Client: My target is a RusA family crossover junction endodeoxyribonuclease from Bacillota. What is the site like?

Consultant: It combines a helical surface of aromatic, polar and charged residues with a neighbouring loop bearing proline and phenylalanine.

Client: Here is the target: MIKFTIPFRLPSLNEYINKINRNRHAGNRFKQETEDQIIWILKGLKQRIQRPVNIKITWYEQTKRRDKDNVMSAKKFIFDALQKSGILPNDNNKYINSITEEIVYRQGDKVEVEIWEV

And my starting 75-residue minibinder: SEEFEGLTEEEVKEKLAQIVSELIEGEPLGYEAMRDFVRFLKRGDVKYFRRMVRNVGKISEEQALEILRAFLKGQ

Predicted structure:
Amino acid sequence: MIKFTIPFRLPSLNEYINKINRNRHAGNRFKQETEDQIIWILKGLKQRIQRPVNIKITWYEQTKRRDKDNVMSAKKFIFDALQKSGILPNDNNKYINSITEEIVYRQGDKVEVEIWEV
Amino acid sequence: SEEFEGLTEEEVKEKLAQIVSELIEGEPLGYEAMRDFVRFLKRGDVKYFRRMVRNVGKISEEQALEILRAFLKGQ
């Protein structure tokens, strides 16, 4: 079982798209820096995914300001960081069996990720 | 510095992360503080370390810089 916490809320994919549309280089840097923060958090993990897994993401949002789909769009940064770290193989369809997501309000801003074998 | 002679870039980054963890008493960094910490690791510019410390607010920038300098000298 792999478990980690991102101790802040992540930007949405829409924020990334808006930055790309204004300036492609600034947008690319924004994406890379967001992923690099997650990669740094992942450095403590020794485990590597070698078999199909289920993934649960719990999104903690202090306020209800952001739409749920915008909040959950940030999983793209998480999966890209897992792949760049070598934890998740590049063939997502082969290794990800299911993704379950939940949003919890008024208990801080963070993201909790749990990964376990089928 | 001579302390880092023979160390890989990754080993230097690990030692710096240890210093930051001690400075913040093990509390997790927020988004902006983490962004500045990663920028410091990648660019080597101390202004990002100072901004991170200011954002966290646990100790003064001057105290944090003194600890960083002492570490870099091997003390």
């Amino acid at each position: 079982m792999i478990k980690f916490t991102i101790p802040f809320r992540l930007p949405s994919l829409n924020e990334y798209i808006n930055k790309i549309n204004r300036n492609r280089h600034a947008g690319n840097r924004f994406k890379q820096e967001t992923e690099d923060q997650i990669i740094w958090i992942l450095k403590g993990l020794k485990q590597r995914i070698q078999r199909p897994v289920n993934i649960k993401i719990t999104w903690y949002e202090q306020t209800k300001r952001r739409d749920k789909d915008n909040v959950m769009s940030a999983k793209k940064f998480i999966f890209d960081a897992l792949q760049k770290s070598g934890i998740l193989p590049n063939d997502n369809n082969k290794y990800i069996n299911s993704i379950t997501e939940e949003i919890v309000y008024r208990q801080g801003d963070k993201v909790e990720v749990e990964i376990w074998e089928v | 510095s001579e302390e880092f002679e023979g160390l890989t870039e990754e080993e230097v980054k690990e030692k710096l992360a240890q210093i930051v963890s001690e400075l913040i008493e093990g509390e997790p960094l927020g988004y902006e503080a983490m962004r500045d910490f990663v920028r410091f690791l990648k660019r080597g510019d101390v202004k990002y370390f100072r901004r991170m410390v200011r954002n966290v607010g646990k100790i003064s920038e001057e105290q944090a810089l003194e600890i960083l300098r002492a570490f870099l000298k091997g003390q």

Consultant: All the structures and binding changes we discuss are computed predictions, unconfirmed by measurement.

Client: Suppose the binder carries the mutations proline 28 to leucine, arginine 35 to glutamate and phenylalanine 37 to tyrosine. How does it compare with the start?

Consultant: It binds worse, by prediction. The original residues meet target Pro7, Gln37 and Trp40 respectively. The variant has no reliable placement, and no single mutation can be blamed.

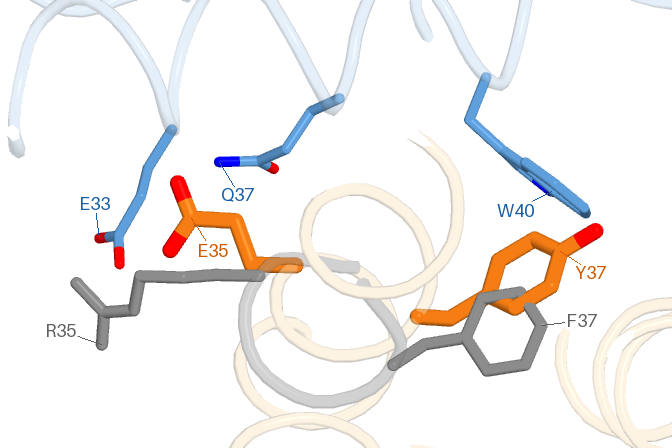
Arginine 35 to glutamate and phenylalanine 37 to tyrosine, overlaid on the earlier pose, with old side chains gray, new ones orange, and target Glu33, Gln37 and Trp40 blue. The close-ups each come from a single predicted structure, whose polar contacts are dashed; the description keeps to bonds found in a majority of the models.

Client: Would you keep or drop proline 28 to aspartate, phenylalanine 37 to isoleucine and valine 38 to threonine?

Consultant: Drop them; predicted binding suffers. Disturbed packing against target Pro7, Trp40 and Gln37 may be why, though the new arrangement is uncertain.

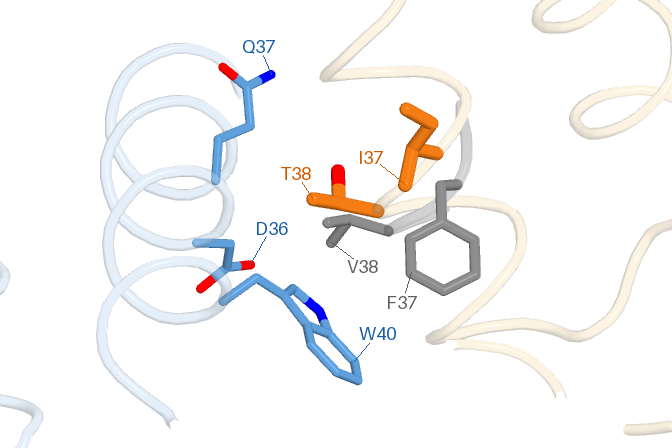
Valine 38 to threonine and phenylalanine 37 to isoleucine, with target Asp36, Gln37 and Trp40.

Client: Does isoleucine 59 to methionine bind more tightly than the start?

Consultant: No, less tightly in the model. Binder Ile59 sits in a loop without steady target contact, and the variant cannot be placed confidently, so contacts offer no explanation.

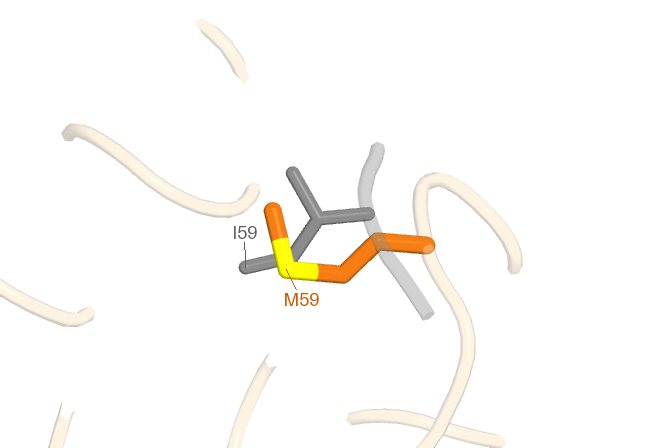
Isoleucine 59 to methionine, with no target residue close enough to draw.

Client: What happens with threonine 8 to serine, tyrosine 31 to phenylalanine and alanine 33 to isoleucine?

Consultant: Predicted binding improves greatly, making this the working design. In the binder's second helix, Phe31 keeps tyrosine's packing against target Phe8, Pro11 and Gln37, loses the hydrogen bond to Thr34, and adds packing with Phe30 and Thr34. Binder positions 8 and 33 make no steady target contact before or after. Elsewhere, binder Glu14 reaches target Lys43, while binder Glu25 replaces Pro28 against target Pro7 and pairs with target Lys110. This design alone cannot assign the credit.

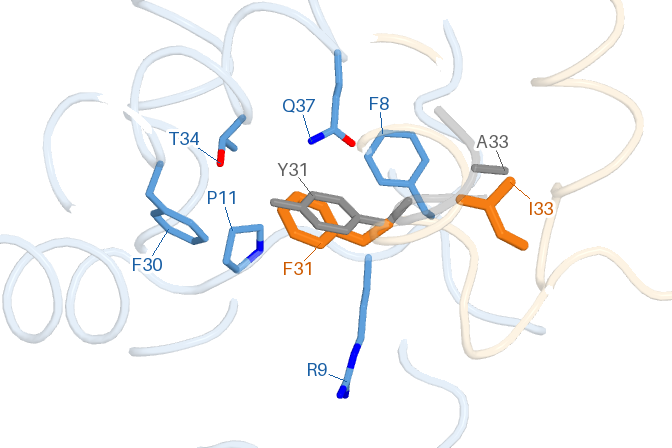
Tyrosine 31 to phenylalanine and alanine 33 to isoleucine, with target Phe8, Pro11, Phe30, Thr34 and Gln37.

Client: Would reverting phenylalanine 31 to tyrosine be better or worse?

Consultant: Better, by prediction, so it joins the working design. Tyr31 regains its hydrogen bond to target Thr34 and makes a backbone hydrogen bond with Gln37, though binder Glu25 loosens from target Pro7. A ring with a hydroxyl seems to suit this partly polar patch. The previous gain therefore probably comes from binder Ser8, Ile33 or both.

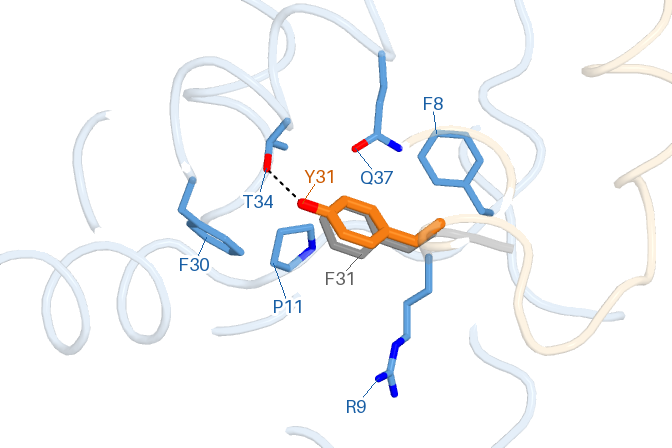
Phenylalanine 31 to tyrosine, with target Phe8, Pro11, Thr34 and Gln37.

Client: Keep or drop glutamate 25 to methionine?

Consultant: Either way; predicted binding hardly shifts, so Glu25 stays. This loop residue only grazes target Pro7. Methionine rests against target Thr5 and Pro7, and binder Gly26 gains backbone hydrogen bonds to target Pro7 and Asp109, without evident benefit.

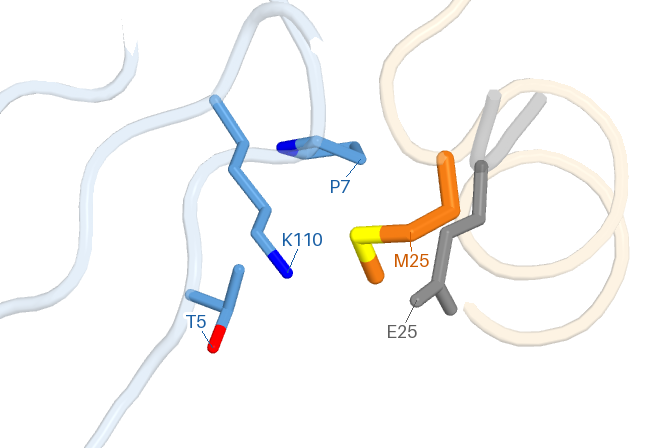
Glutamate 25 to methionine, with target Thr5, Pro7 and Lys110.

Client: Does lysine 42 to glutamate bind more tightly?

Consultant: No, about as tightly in the model, and Lys42 stays. Its salt bridge from the second helix to target Asp36 gives way to neighbouring negative charges, suggesting that this pairing contributes little.

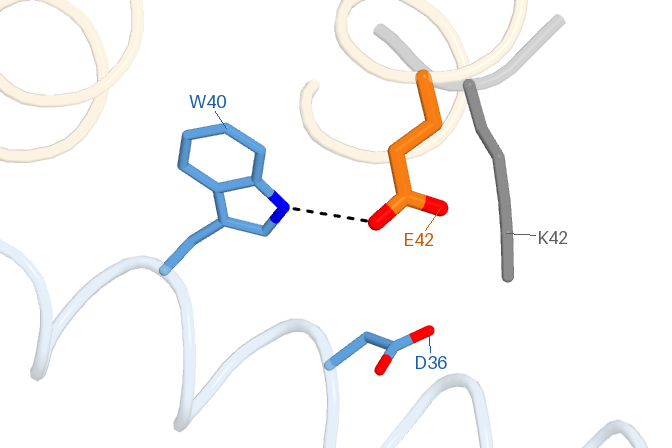
Lysine 42 to glutamate, with target Asp36 and Trp40.

Client: What happens with glutamate 25 to phenylalanine?

Consultant: Predicted binding deteriorates sharply. A rigid ring may fit poorly where glutamate brushes target Pro7, but there is no dependable structure to confirm that.

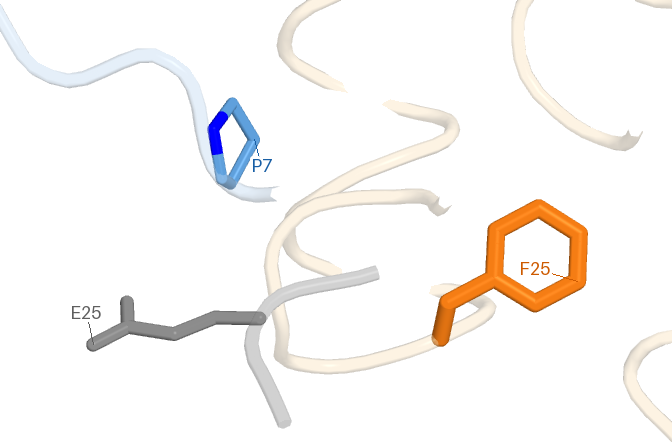
Glutamate 25 to phenylalanine, overlaid on the earlier pose beside target Pro7.

Client: Better or worse with glutamine 18 to methionine, tyrosine 31 to isoleucine and leucine 41 to phenylalanine?

Consultant: Far worse, by prediction. Binder Ile31 retains only target Phe8, losing tyrosine's hydrogen bonds and wider packing. Position 18 loses a faint contact with target Gly44, while position 41 still meets Trp40. Binder Glu10 also loses its salt bridge to target Lys43. Removing tyrosine is a plausible cause, but it is not isolated.

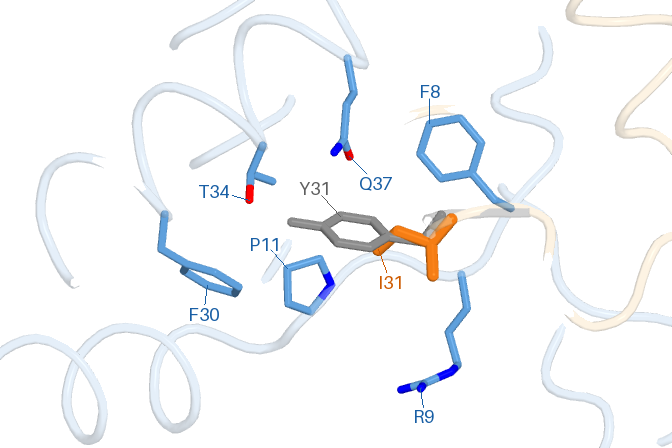
Tyrosine 31 to isoleucine, with target Phe8, Pro11, Thr34 and Gln37.

Client: Would you keep serine 21 to tryptophan?

Consultant: Drop it; predicted binding suffers badly. Ser21, in the binder's first helix, skims target Pro7 and Ile41. Tryptophan presses against Ile41 but may be too bulky there.

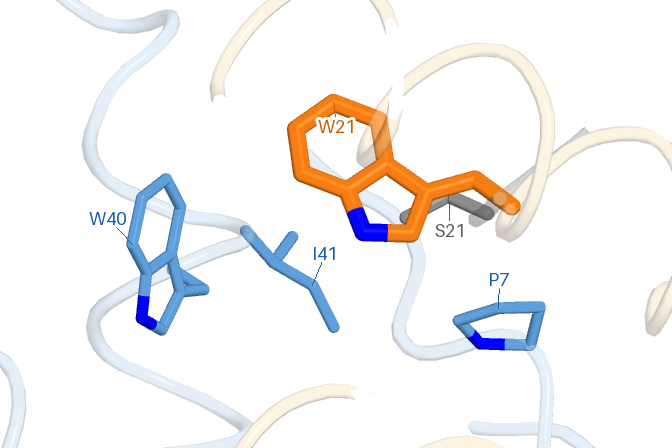
Serine 21 to tryptophan, with target Pro7, Trp40 and Ile41.

Client: Does glutamate 10 to phenylalanine tighten binding?

Consultant: No, modelled binding weakens. The first helix trades a salt bridge with target Lys43 for a glancing contact, suggesting that the negative charge matters.

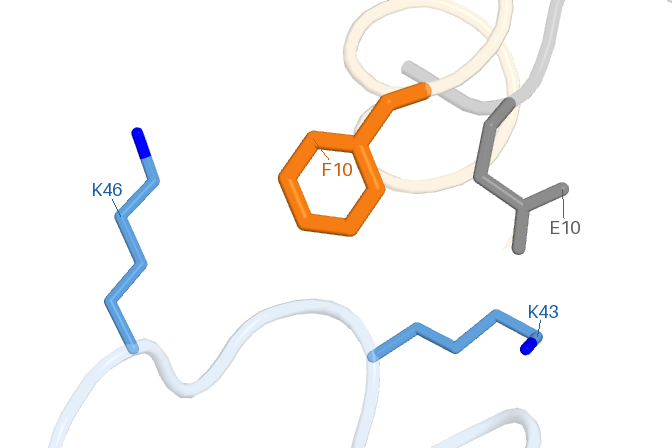
Glutamate 10 to phenylalanine, with the old binder overlaid on the new pose near target Lys43 and Lys46.

Client: What happens with glutamate 14 to aspartate?

Consultant: Binding is expected to deteriorate. Both side chains reach target Lys43 from the first helix. The shorter one may fit less well, but the contacts don't settle it.

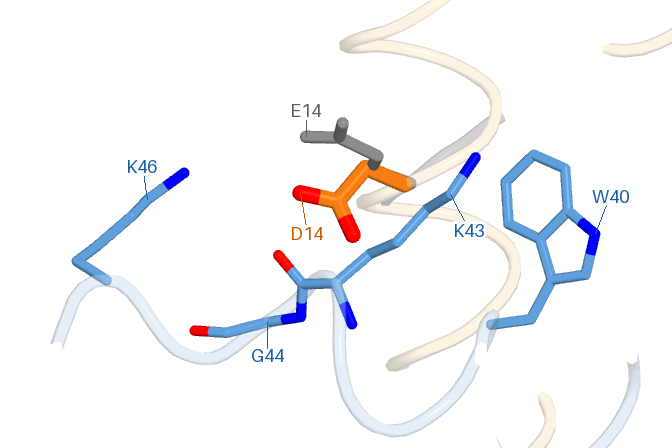
Glutamate 14 to aspartate, with target Trp40, Lys43, Gly44 and Lys46.

Client: Would arginine 35 to serine bind better or worse?

Consultant: Worse, by prediction. Either residue only brushes target Glu33 and Gln37 from the second helix. However, binder Arg43 loses its salt bridge to target Glu33, so the cost may be indirect.

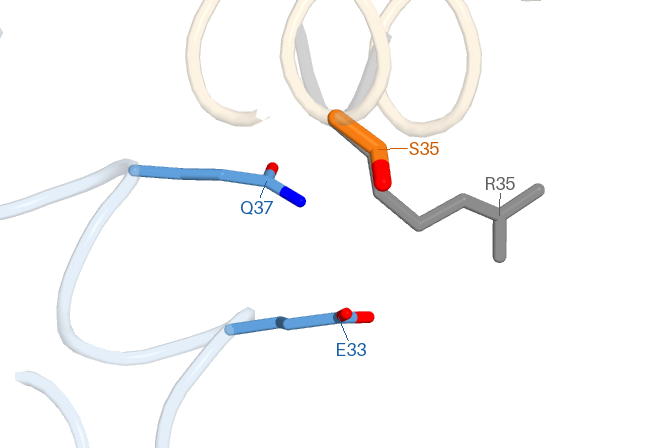
Arginine 35 to serine, with target Glu33 and Gln37.

Client: Keep or drop glutamate 25 to isoleucine?

Consultant: Either way; computed binding stays about level, and Glu25 remains. Isoleucine likewise just grazes target Pro7, apparently gaining nothing from being hydrophobic.

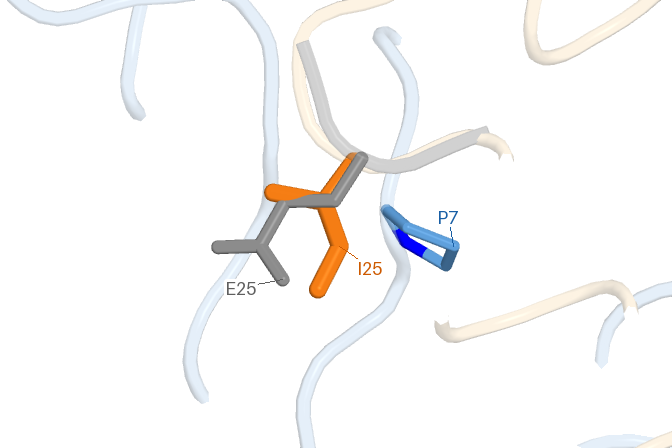
Glutamate 25 to isoleucine, with target Pro7.

Client: Does a design with glutamate 25 to tyrosine, tyrosine 31 to glutamate and leucine 41 to phenylalanine bind more tightly?

Consultant: No, far less tightly by prediction, with no trustworthy placement. The original residues lie by target Pro7, Phe8 and Trp40 respectively. A ring at binder position 25 or a charge replacing Tyr31 could each hurt, but their effects cannot be separated.

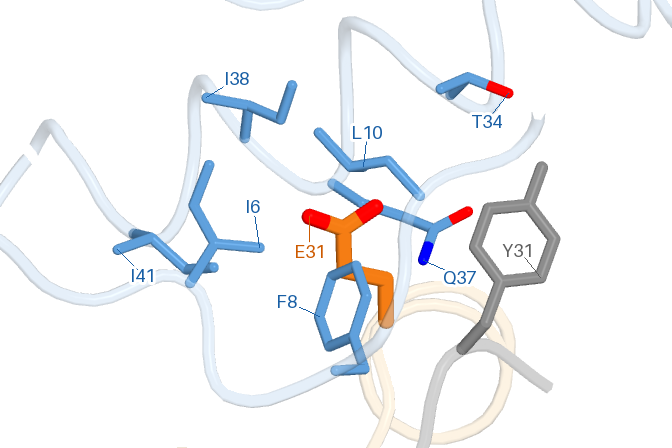
Tyrosine 31 to glutamate, overlaid on the earlier pose near target Phe8, Thr34, Gln37 and Ile41.

Client: What happens when the current working design carries isoleucine 59 to methionine?

Consultant: Predicted binding improves, so it is carried forward. Neither loop residue steadily touches the target, and binder Ile24 loses its packing with target Phe8, so contacts don't explain the gain. The same mutation fares worse in the starting design, suggesting that its effect depends on the rest of the binder.

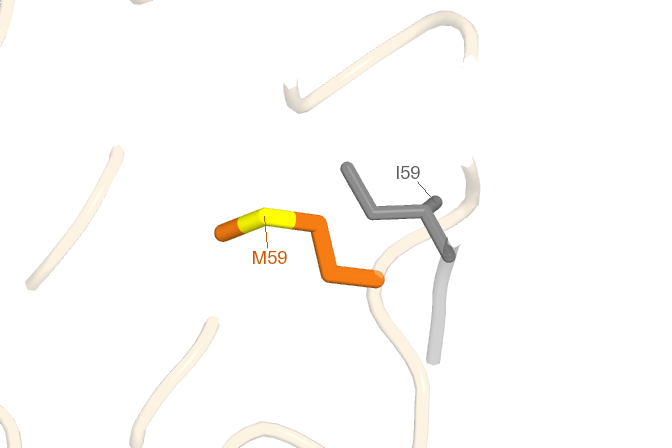
Isoleucine 59 to methionine, with no target residue near enough to show.

Client: Which design is best overall?

Consultant: That one, predicted to bind far better than the start. It carries threonine 8 to serine, alanine 33 to isoleucine and isoleucine 59 to methionine: SEEFEGLSEEEVKEKLAQIVSELIEGEPLGYEIMRDFVRFLKRGDVKYFRRMVRNVGKMSEEQALEILRAFLKGQ

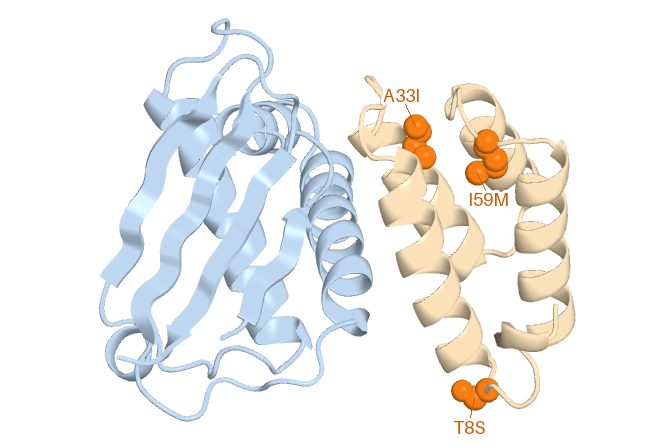
The final complex, with the target pale blue, the binder pale orange and side chains differing from the start as orange spheres.

Client: So what does this target want from a binder?

Consultant: The predictions favor tyrosine at binder position 31, packing against target Phe8 and Pro11 and hydrogen bonding with Thr34 and Gln37. Largely nonpolar packing accompanies it: binder Lys13, Ala17, Val38 and Leu41 against target Trp40, binder Met34 against target Phe8 and Gln37, and binder Ile24 against target Pro7.

They also favor glutamates at binder positions 10 and 14 beside target Lys43, and arginine at 35, near where binder Arg39 and Arg43 pair with target Glu33. Binder position 42 tolerates charge reversal, and 25 accepts methionine or isoleucine. Binder Ser8, Ile33 and Met59 are favored in combination, despite lacking steady target contacts. The predictions argue against tryptophan at 21, phenylalanine at 10 or 25, shortening Glu14 and, less certainly, giving up the aromatic ring at 31.